Biochemist: The target is an antirepressor protein C-terminal domain-containing protein from Vibrionaceae, possibly just one domain: MLKLNPYLTSIIKAMQDGHWFEQCADYRVTHTSFIGSRGFNIKLNHRTVFKLFREGLITYQTIYPYGVKRYVFELTQEGRALNVSNH

The starting minibinder has 66 residues: MVLVEKHKMPHDDYEILVVVFKADDEKEREELRKKYKEKYPDYEFLFDYDEDENELYIFVYRKKPQ

Modelled complex:
């Protein structure tokens, strides 16, 4: 059972409001940071992304903007449907 | 130290294994880091300690063969 705290709730809510985040594939995965869409200022780390992914709340797509490989993370259907309004 | 979780993450480009241990002693955590580096030579690692839960997250990465 995923335990929602204020930090995780804020990430999910921001993504439900249309934000996303991405990871550059040009670096070693262990050295890559996650970069949020404009206005998405919540810090992310590999542990947090893993938790959201494990619970089926986010997924990623591989894209090649301007020929540069990136992983773009977005909510799944389950993540979009999650009720986080009670905080 | 106690194994909490072991999860293989799907990924297009990497084999990714995530292993989580309850390990509230720094000596235990250092022994785990050494053990995994020895067990998985030539892999990339990320070690992330969750102080609030006393959990060491071990991410083990290897790029998939072409």
């Amino acid at each position: 059972m995923l335990k929602l705290n204020p930090y995780l709730t804020s990430i999910i809510k921001a993504m439900q409001d249309g934000h996303w985040f991405e990871q550059c594939a040009d670096y070693r995965v262990t050295h890559t940071s996650f970069i949020g869409s404009r206005g998405f200022n919540i810090k992310l780390n590999h542990r947090t992304v893993f938790k959201l992914f494990r619970e089926g709340l986010i997924t990623y797509q591989t894209i090649y903007p301007y020929g540069v490989k990136r992983y773009v993370f977005e909510l799944t259907q389950e993540g979009r449907a999650l009720n986080v309004s009670n905080h | 130290m106690v194994l909490v979780e072991k999860h293989k993450m799907p990924h297009d480009d990497y084999e990714i294994l995530v292993v989580v241990f309850k390990a509230d002693d720094e000596k235990e955590r250092e022994e785990l880091r050494k053990k995994y580096k020895e067990k998985y030579p030539d892999y990339e690692f990320l070690f992330d300690y969750d102080e609030d839960e006393n959990e060491l997250y071990i991410f083990v990465y290897r790029k998939k063969p072409q």

Where do they meet?

Structural biologist: The binder's strands cover the target's helical residues His46, Arg47, Phe50, Lys51 and Arg54, while a binder loop reaches target Lys69 and Tyr71. All structures and binding outcomes here are predicted, not measured.

Biochemist: Is H7Y with Y49F enhancing, neutral or detrimental?

Structural biologist: Enhancing, by prediction, so this becomes the working design. On the first strand, Tyr7 keeps histidine's contact with target Phe50 and also reaches Arg54, plausibly through its larger ring. Binder position 49 only grazes target Arg47 either way. Neither mutation is tested alone.

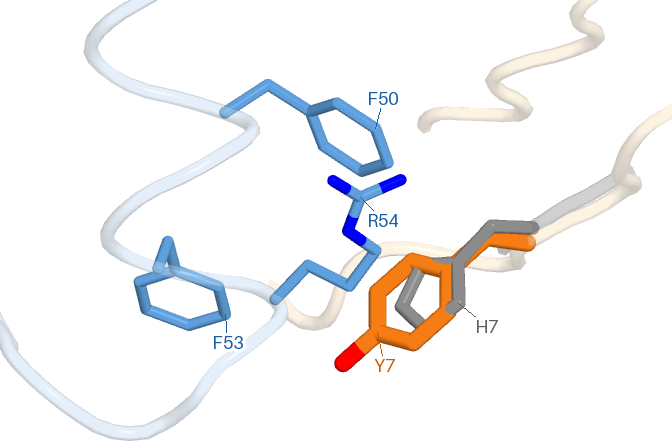
H7Y beside target Phe50, Phe53 and Arg54, with the old side chain gray, the new one orange and target residues blue. Throughout, dashed lines are the polar contacts of just the one model drawn; the text counts only contacts that most of the models share.

Biochemist: What happens to binding with H11D and Y61Q?

Structural biologist: It is predicted to improve, and both are carried forward. In the binder's loop, His11 lies against target Tyr60 and Tyr71; Asp11 instead forms a salt bridge with target Lys69 and a hydrogen bond to Tyr71. On the fourth strand, Gln61 trades tyrosine's contacts with target Val29 and Thr30 for packing against Tyr27 and a hydrogen bond to the Ala25 backbone. The pose shifts too, so credit is hard to divide.

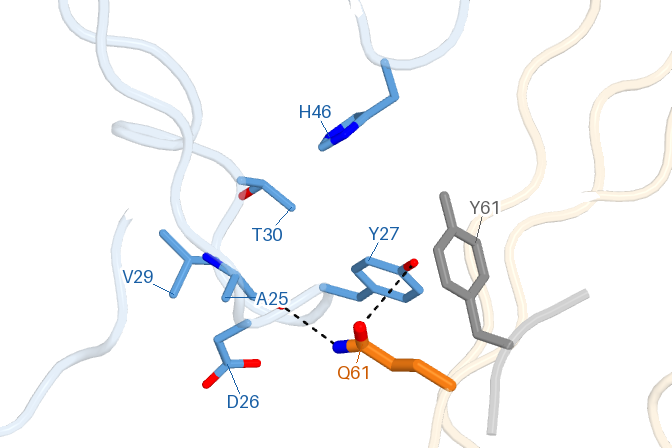
Y61Q with target Ala25, Asp26, Tyr27, Val29, Thr30 and His46.

Biochemist: Does D48I leave affinity intact?

Structural biologist: No, predicted affinity drops sharply. Asp48, on the binder's third strand, hydrogen-bonds to the backbone of target His46 and Arg47 and pairs with Arg47's charge. Isoleucine touches both residues but can make none of those bonds, which probably explains the loss.

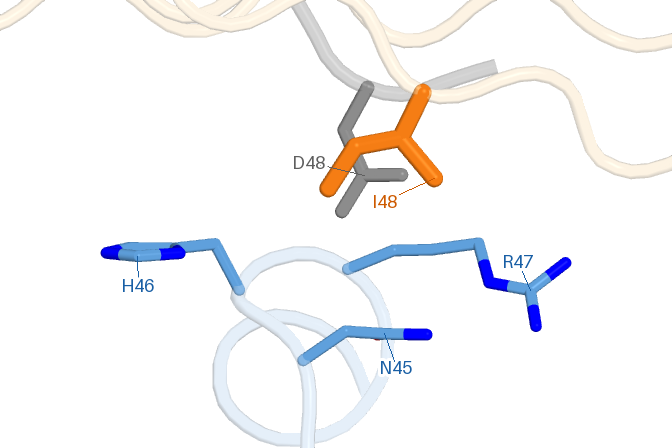
D48I with target Asn45, His46 and Arg47.

Biochemist: Is D48Y with F49E an improvement?

Structural biologist: No, a large predicted regression. Binder Tyr48 rests against target Thr32 and His46 without aspartate's polar bonds, and binder Glu49 has no steady partner. The pose shifts, and the first strand loses some packing against target Phe50.

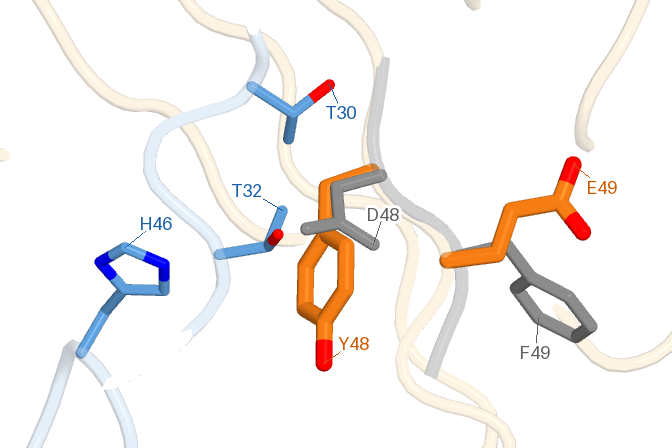
D48Y and F49E near target Thr30, Thr32 and His46, with the old binder laid onto the new pose.

Biochemist: Is Q61M an upgrade or a downgrade?

Structural biologist: A steep downgrade in modelled binding. Methionine still lies against target Tyr27 but cannot donate glutamine's hydrogen bond to the Ala25 backbone, suggesting that packing alone is insufficient here.

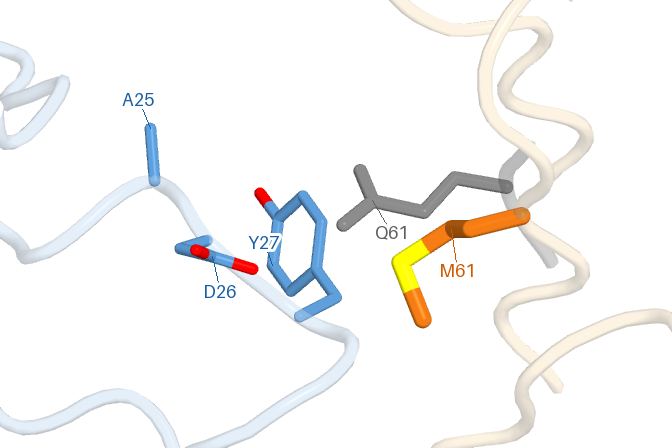
Q61M with target Ala25, Asp26 and Tyr27.

Biochemist: Does K37E with L46E reduce the binder's hold?

Structural biologist: Yes, the predicted hold is much reduced. Position 37, in the binder's helix, makes no lasting contact. On the third strand, Leu46 packs against target Tyr27 and His46; glutamate gives up Tyr27 and hydrogen-bonds to target Thr32 and His46. Meanwhile, binder Asp48 loses its bonds to the target backbone, which may outweigh those gains.

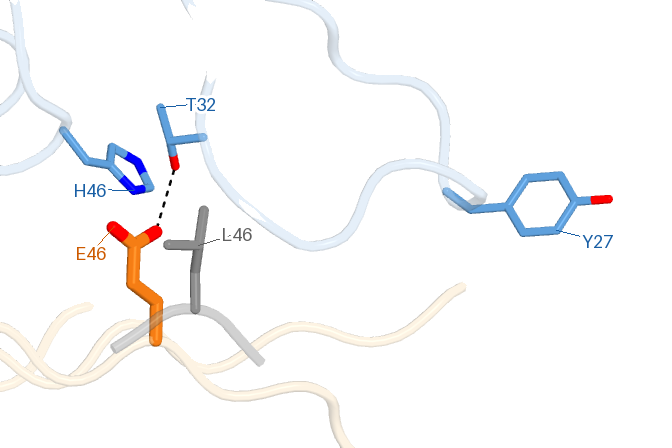
L46E with target Tyr27, Thr32 and His46.

Biochemist: How would you classify D12V with F45P?

Structural biologist: Detrimental to computed affinity. Binder Asp12 and Phe45 only brush target Lys69 and Tyr27, respectively, and their replacements make no steady contact. Proline may distort the third strand, since neighbouring Leu46 loses target Tyr27, but its effect is not isolated.

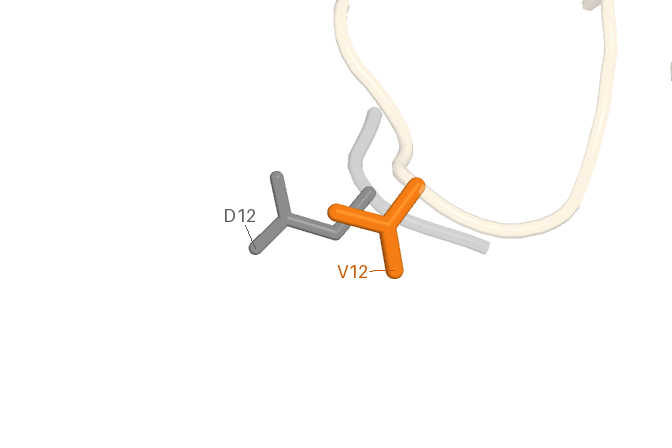
D12V, with no target residue close enough to draw.

Biochemist: What happens when the binder carries V18L?

Structural biologist: Binding is expected to deteriorate. Either side chain reaches target Phe50 from the second strand, but with leucine, binder Tyr57 loses target Phe50 and Lys51, and binder Met9 loses target Phe53. The extra bulk may crowd its neighbours.

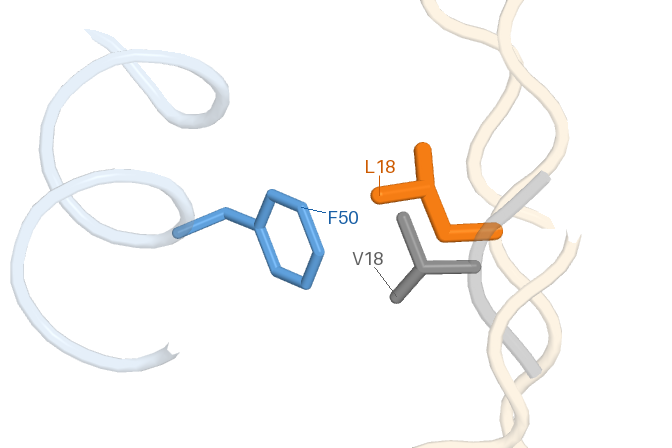
V18L with target Phe50.

Biochemist: Does affinity survive E5D with Y57R?

Structural biologist: No, predicted affinity falls steeply, and no reliable pose emerges. In the working design, Glu5 forms a salt bridge with target Arg54, and binder Tyr57 lies against target Arg47, Phe50 and Lys51. Aspartate shortens the reach, while arginine brings positive charge to a positive patch; either could hurt.

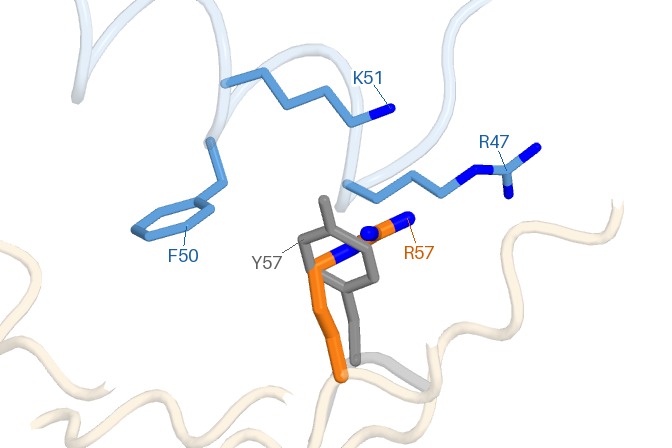
Y57R laid onto the earlier design's pose, with target Arg47, Phe50 and Lys51.

Biochemist: Does D48E improve binding?

Structural biologist: Yes, a predicted improvement, and it joins the working design. Glutamate keeps the backbone hydrogen bonds to target His46 and Arg47 and the salt bridge with Arg47. Its extra methylene apparently lets it also pack against target Asn45 and His46.

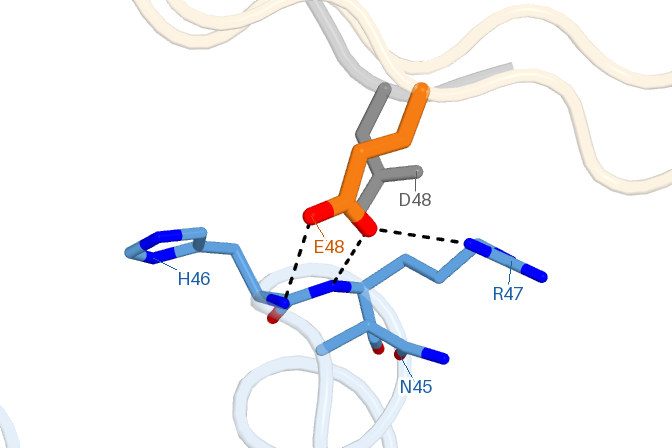
D48E with target Asn45, His46 and Arg47.

Biochemist: Is E44Q with Q61W a step up or down?

Structural biologist: Down, by prediction. On the third strand, Glu44 packs against target Tyr27 and Arg28, whereas glutamine only skims Tyr27. Binder Trp61 moves to target Thr30, giving up the bonds that glutamine now makes to the Ala25 and Tyr27 backbone. Binder Tyr14 picks up such bonds, evidently without compensating fully.

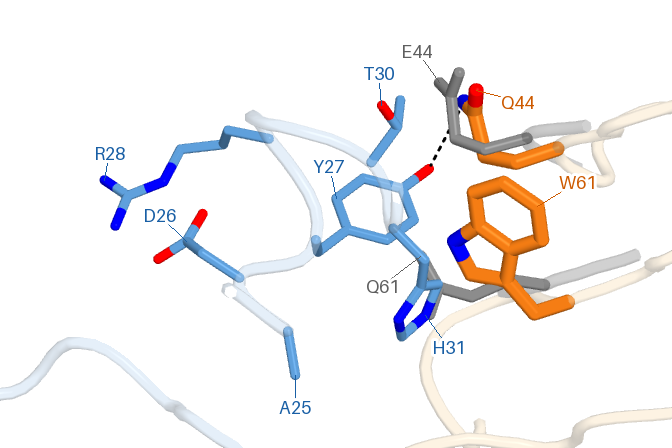
Q61W and E44Q with target Ala25, Asp26, Tyr27, Arg28, Thr30 and His31.

Biochemist: Does Q61N loosen the hold?

Structural biologist: Yes, the modelled hold is far weaker. Asparagine keeps the amide and the contact with target Tyr27, yet loses the backbone bonds to Ala25 and Tyr27. Being one carbon shorter, it probably cannot reach.

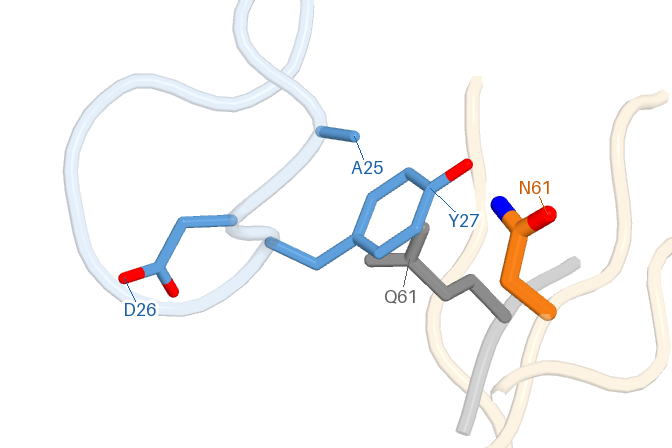
Q61N with target Ala25, Asp26 and Tyr27.

Biochemist: Is E48N with F59T enhancing, neutral or detrimental?

Structural biologist: Strongly detrimental in the prediction, which cannot place the binder with confidence. Asparagine removes the charge facing target Arg47, and threonine removes a fourth-strand ring that touches target Tyr27, His46, Arg47 and Phe50. Both losses could contribute.

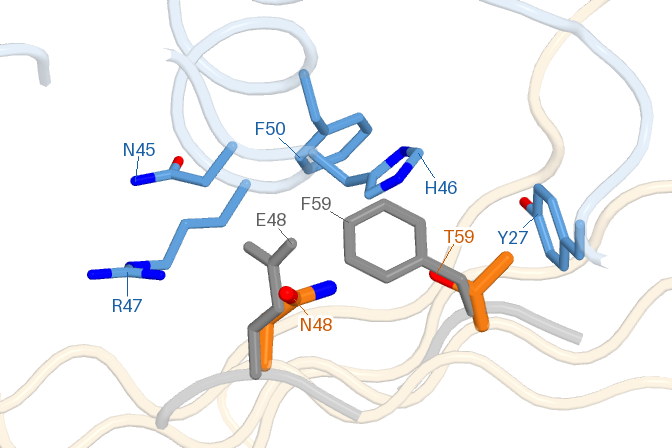
E48N and F59T laid onto the earlier design's pose, with target Tyr27, Asn45, His46, Arg47 and Phe50.

Biochemist: What does P10Y do to binding?

Structural biologist: Predicted binding stays about level, so the working design keeps proline. Either loop residue only grazes target Tyr60, apparently leaving the ring little to do.

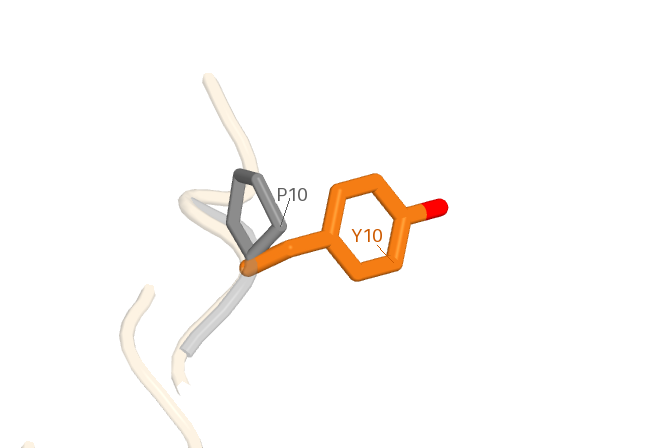
P10Y, with no target residue near enough to show.

Biochemist: Is affinity intact after E48G with Q61W?

Structural biologist: No, computed affinity plunges, with no dependable pose. Glycine has no carboxylate and tryptophan no amide, so the likely cause is losing side chains that bond to separate stretches of target backbone.

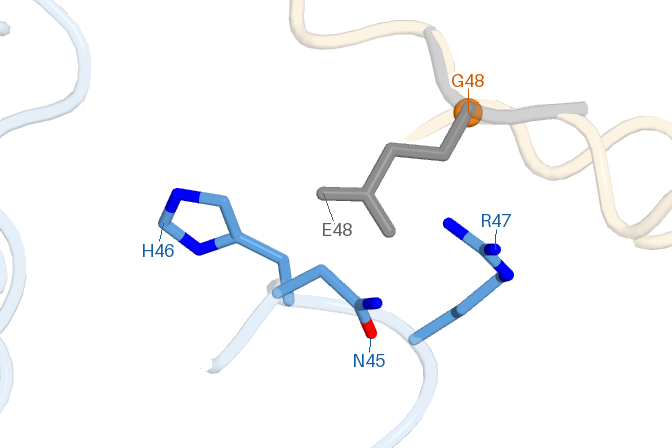
E48G laid onto the earlier design's pose, with target Asn45, His46 and Arg47.

Biochemist: Does D11W with Y57D represent an improvement?

Structural biologist: No, a severe predicted regression, and the binder's placement is uncertain. Tryptophan cannot replace aspartate's salt bridge to target Lys69, and binder Asp57 lacks the ring that covers target Arg47, Phe50 and Lys51. Their shares cannot be separated.

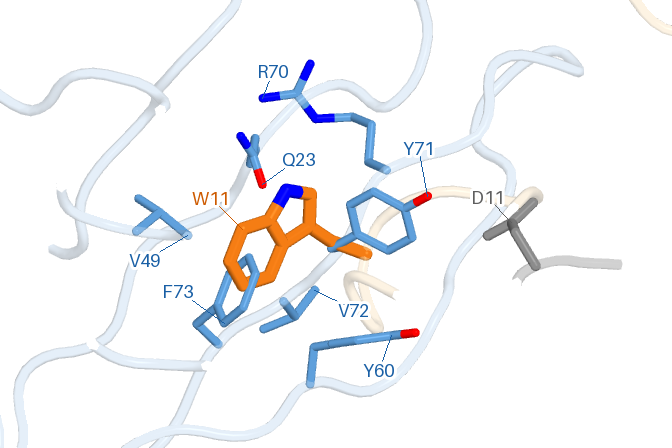
D11W laid onto the earlier design's pose, with target residues including Tyr60, Arg70, Tyr71 and Phe73.

Biochemist: Is Y57S with F59L an upgrade or a downgrade?

Structural biologist: A major predicted downgrade. Binder Ser57 hardly reaches target Arg47, and binder Leu59 retains only target His46. Both lose target Phe50 and the pose shifts, suggesting that the aromatic pair helps seat the sheet.

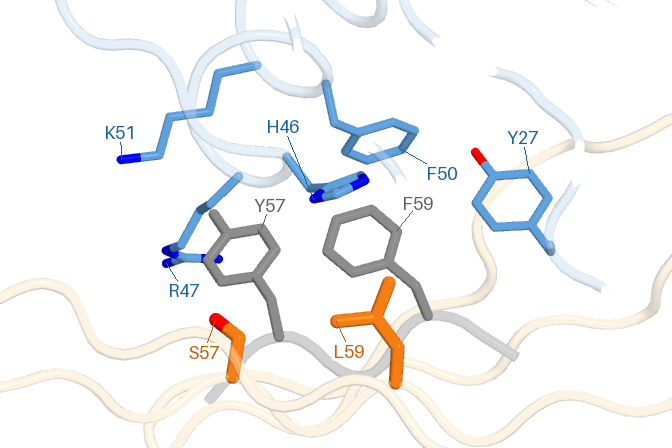
F59L and Y57S with target Tyr27, His46, Arg47, Phe50 and Lys51.

Biochemist: Does E5R with M9R weaken the hold?

Structural biologist: No, the predicted hold is about the same, and neither is kept. Binder Arg5 still packs against target Phe50 and Arg54, but like charges replace the salt bridge. Binder Arg9 exchanges methionine's contact with target Phe53 for Tyr60 and Tyr71, hydrogen-bonding to the latter. Gains and losses may cancel.

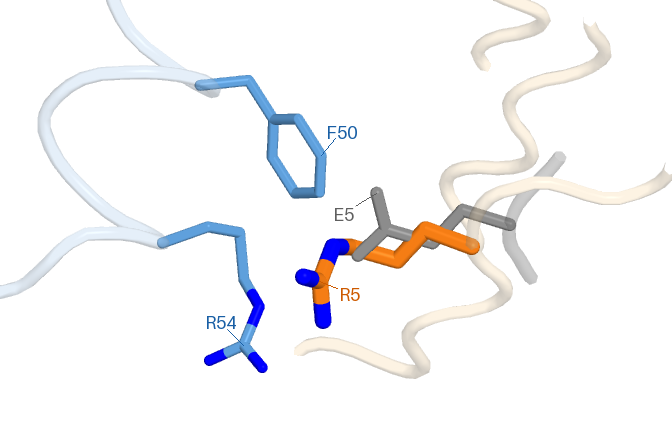
E5R with target Phe50 and Arg54.

Biochemist: How would you classify F49L?

Structural biologist: Neutral by prediction, so phenylalanine stays. Both side chains only brush target Arg47. Binder Asp50 loses its salt bridge to that arginine without evident cost, which the contacts do not explain.

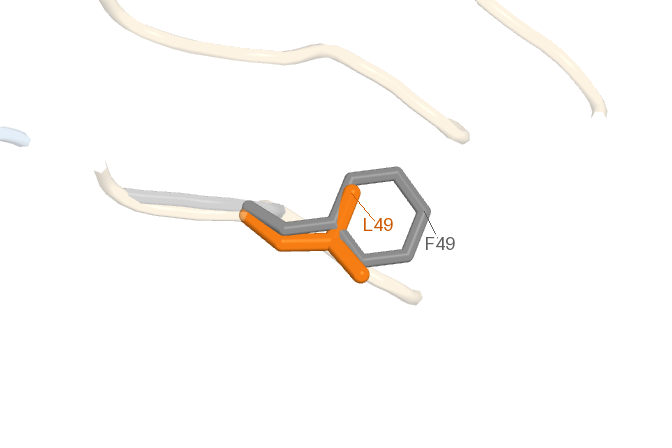
F49L, with no target residue within drawing range.

Biochemist: Which design comes out best?

Structural biologist: The one carrying H7Y, H11D, D48E, Y49F and Y61Q, with a confident interface and far better predicted binding than the start: MVLVEKYKMPDDDYEILVVVFKADDEKEREELRKKYKEKYPDYEFLFEFDEDENELYIFVQRKKPQ

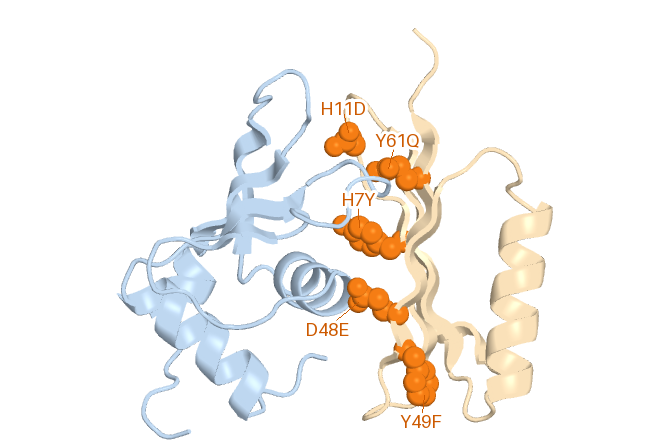
The final complex, with the target pale blue, the binder pale orange and side chains that differ from the start as orange spheres.

Biochemist: What does this target want from a binder?

Structural biologist: The predictions favor polar side chains that reach its backbone. Single mutations make the clearest case for binder Glu48, facing target His46 and Arg47, and binder Gln61, facing target Ala25 and Tyr27. They also favor valine over leucine at binder position 18, against target Phe50.

Paired mutations suggest keeping the binder's aromatic Tyr7, Tyr57 and Phe59 around that same phenylalanine, its hydrophobic Leu46 against target Tyr27, and its acidic Asp11 beside target Lys69. Binder positions 10 and 49 appear more forgiving. The predictions favor avoiding hydrophobic replacements at binder positions 48 and 61, a shorter amide at 61, and loss of the rings at 57 and 59.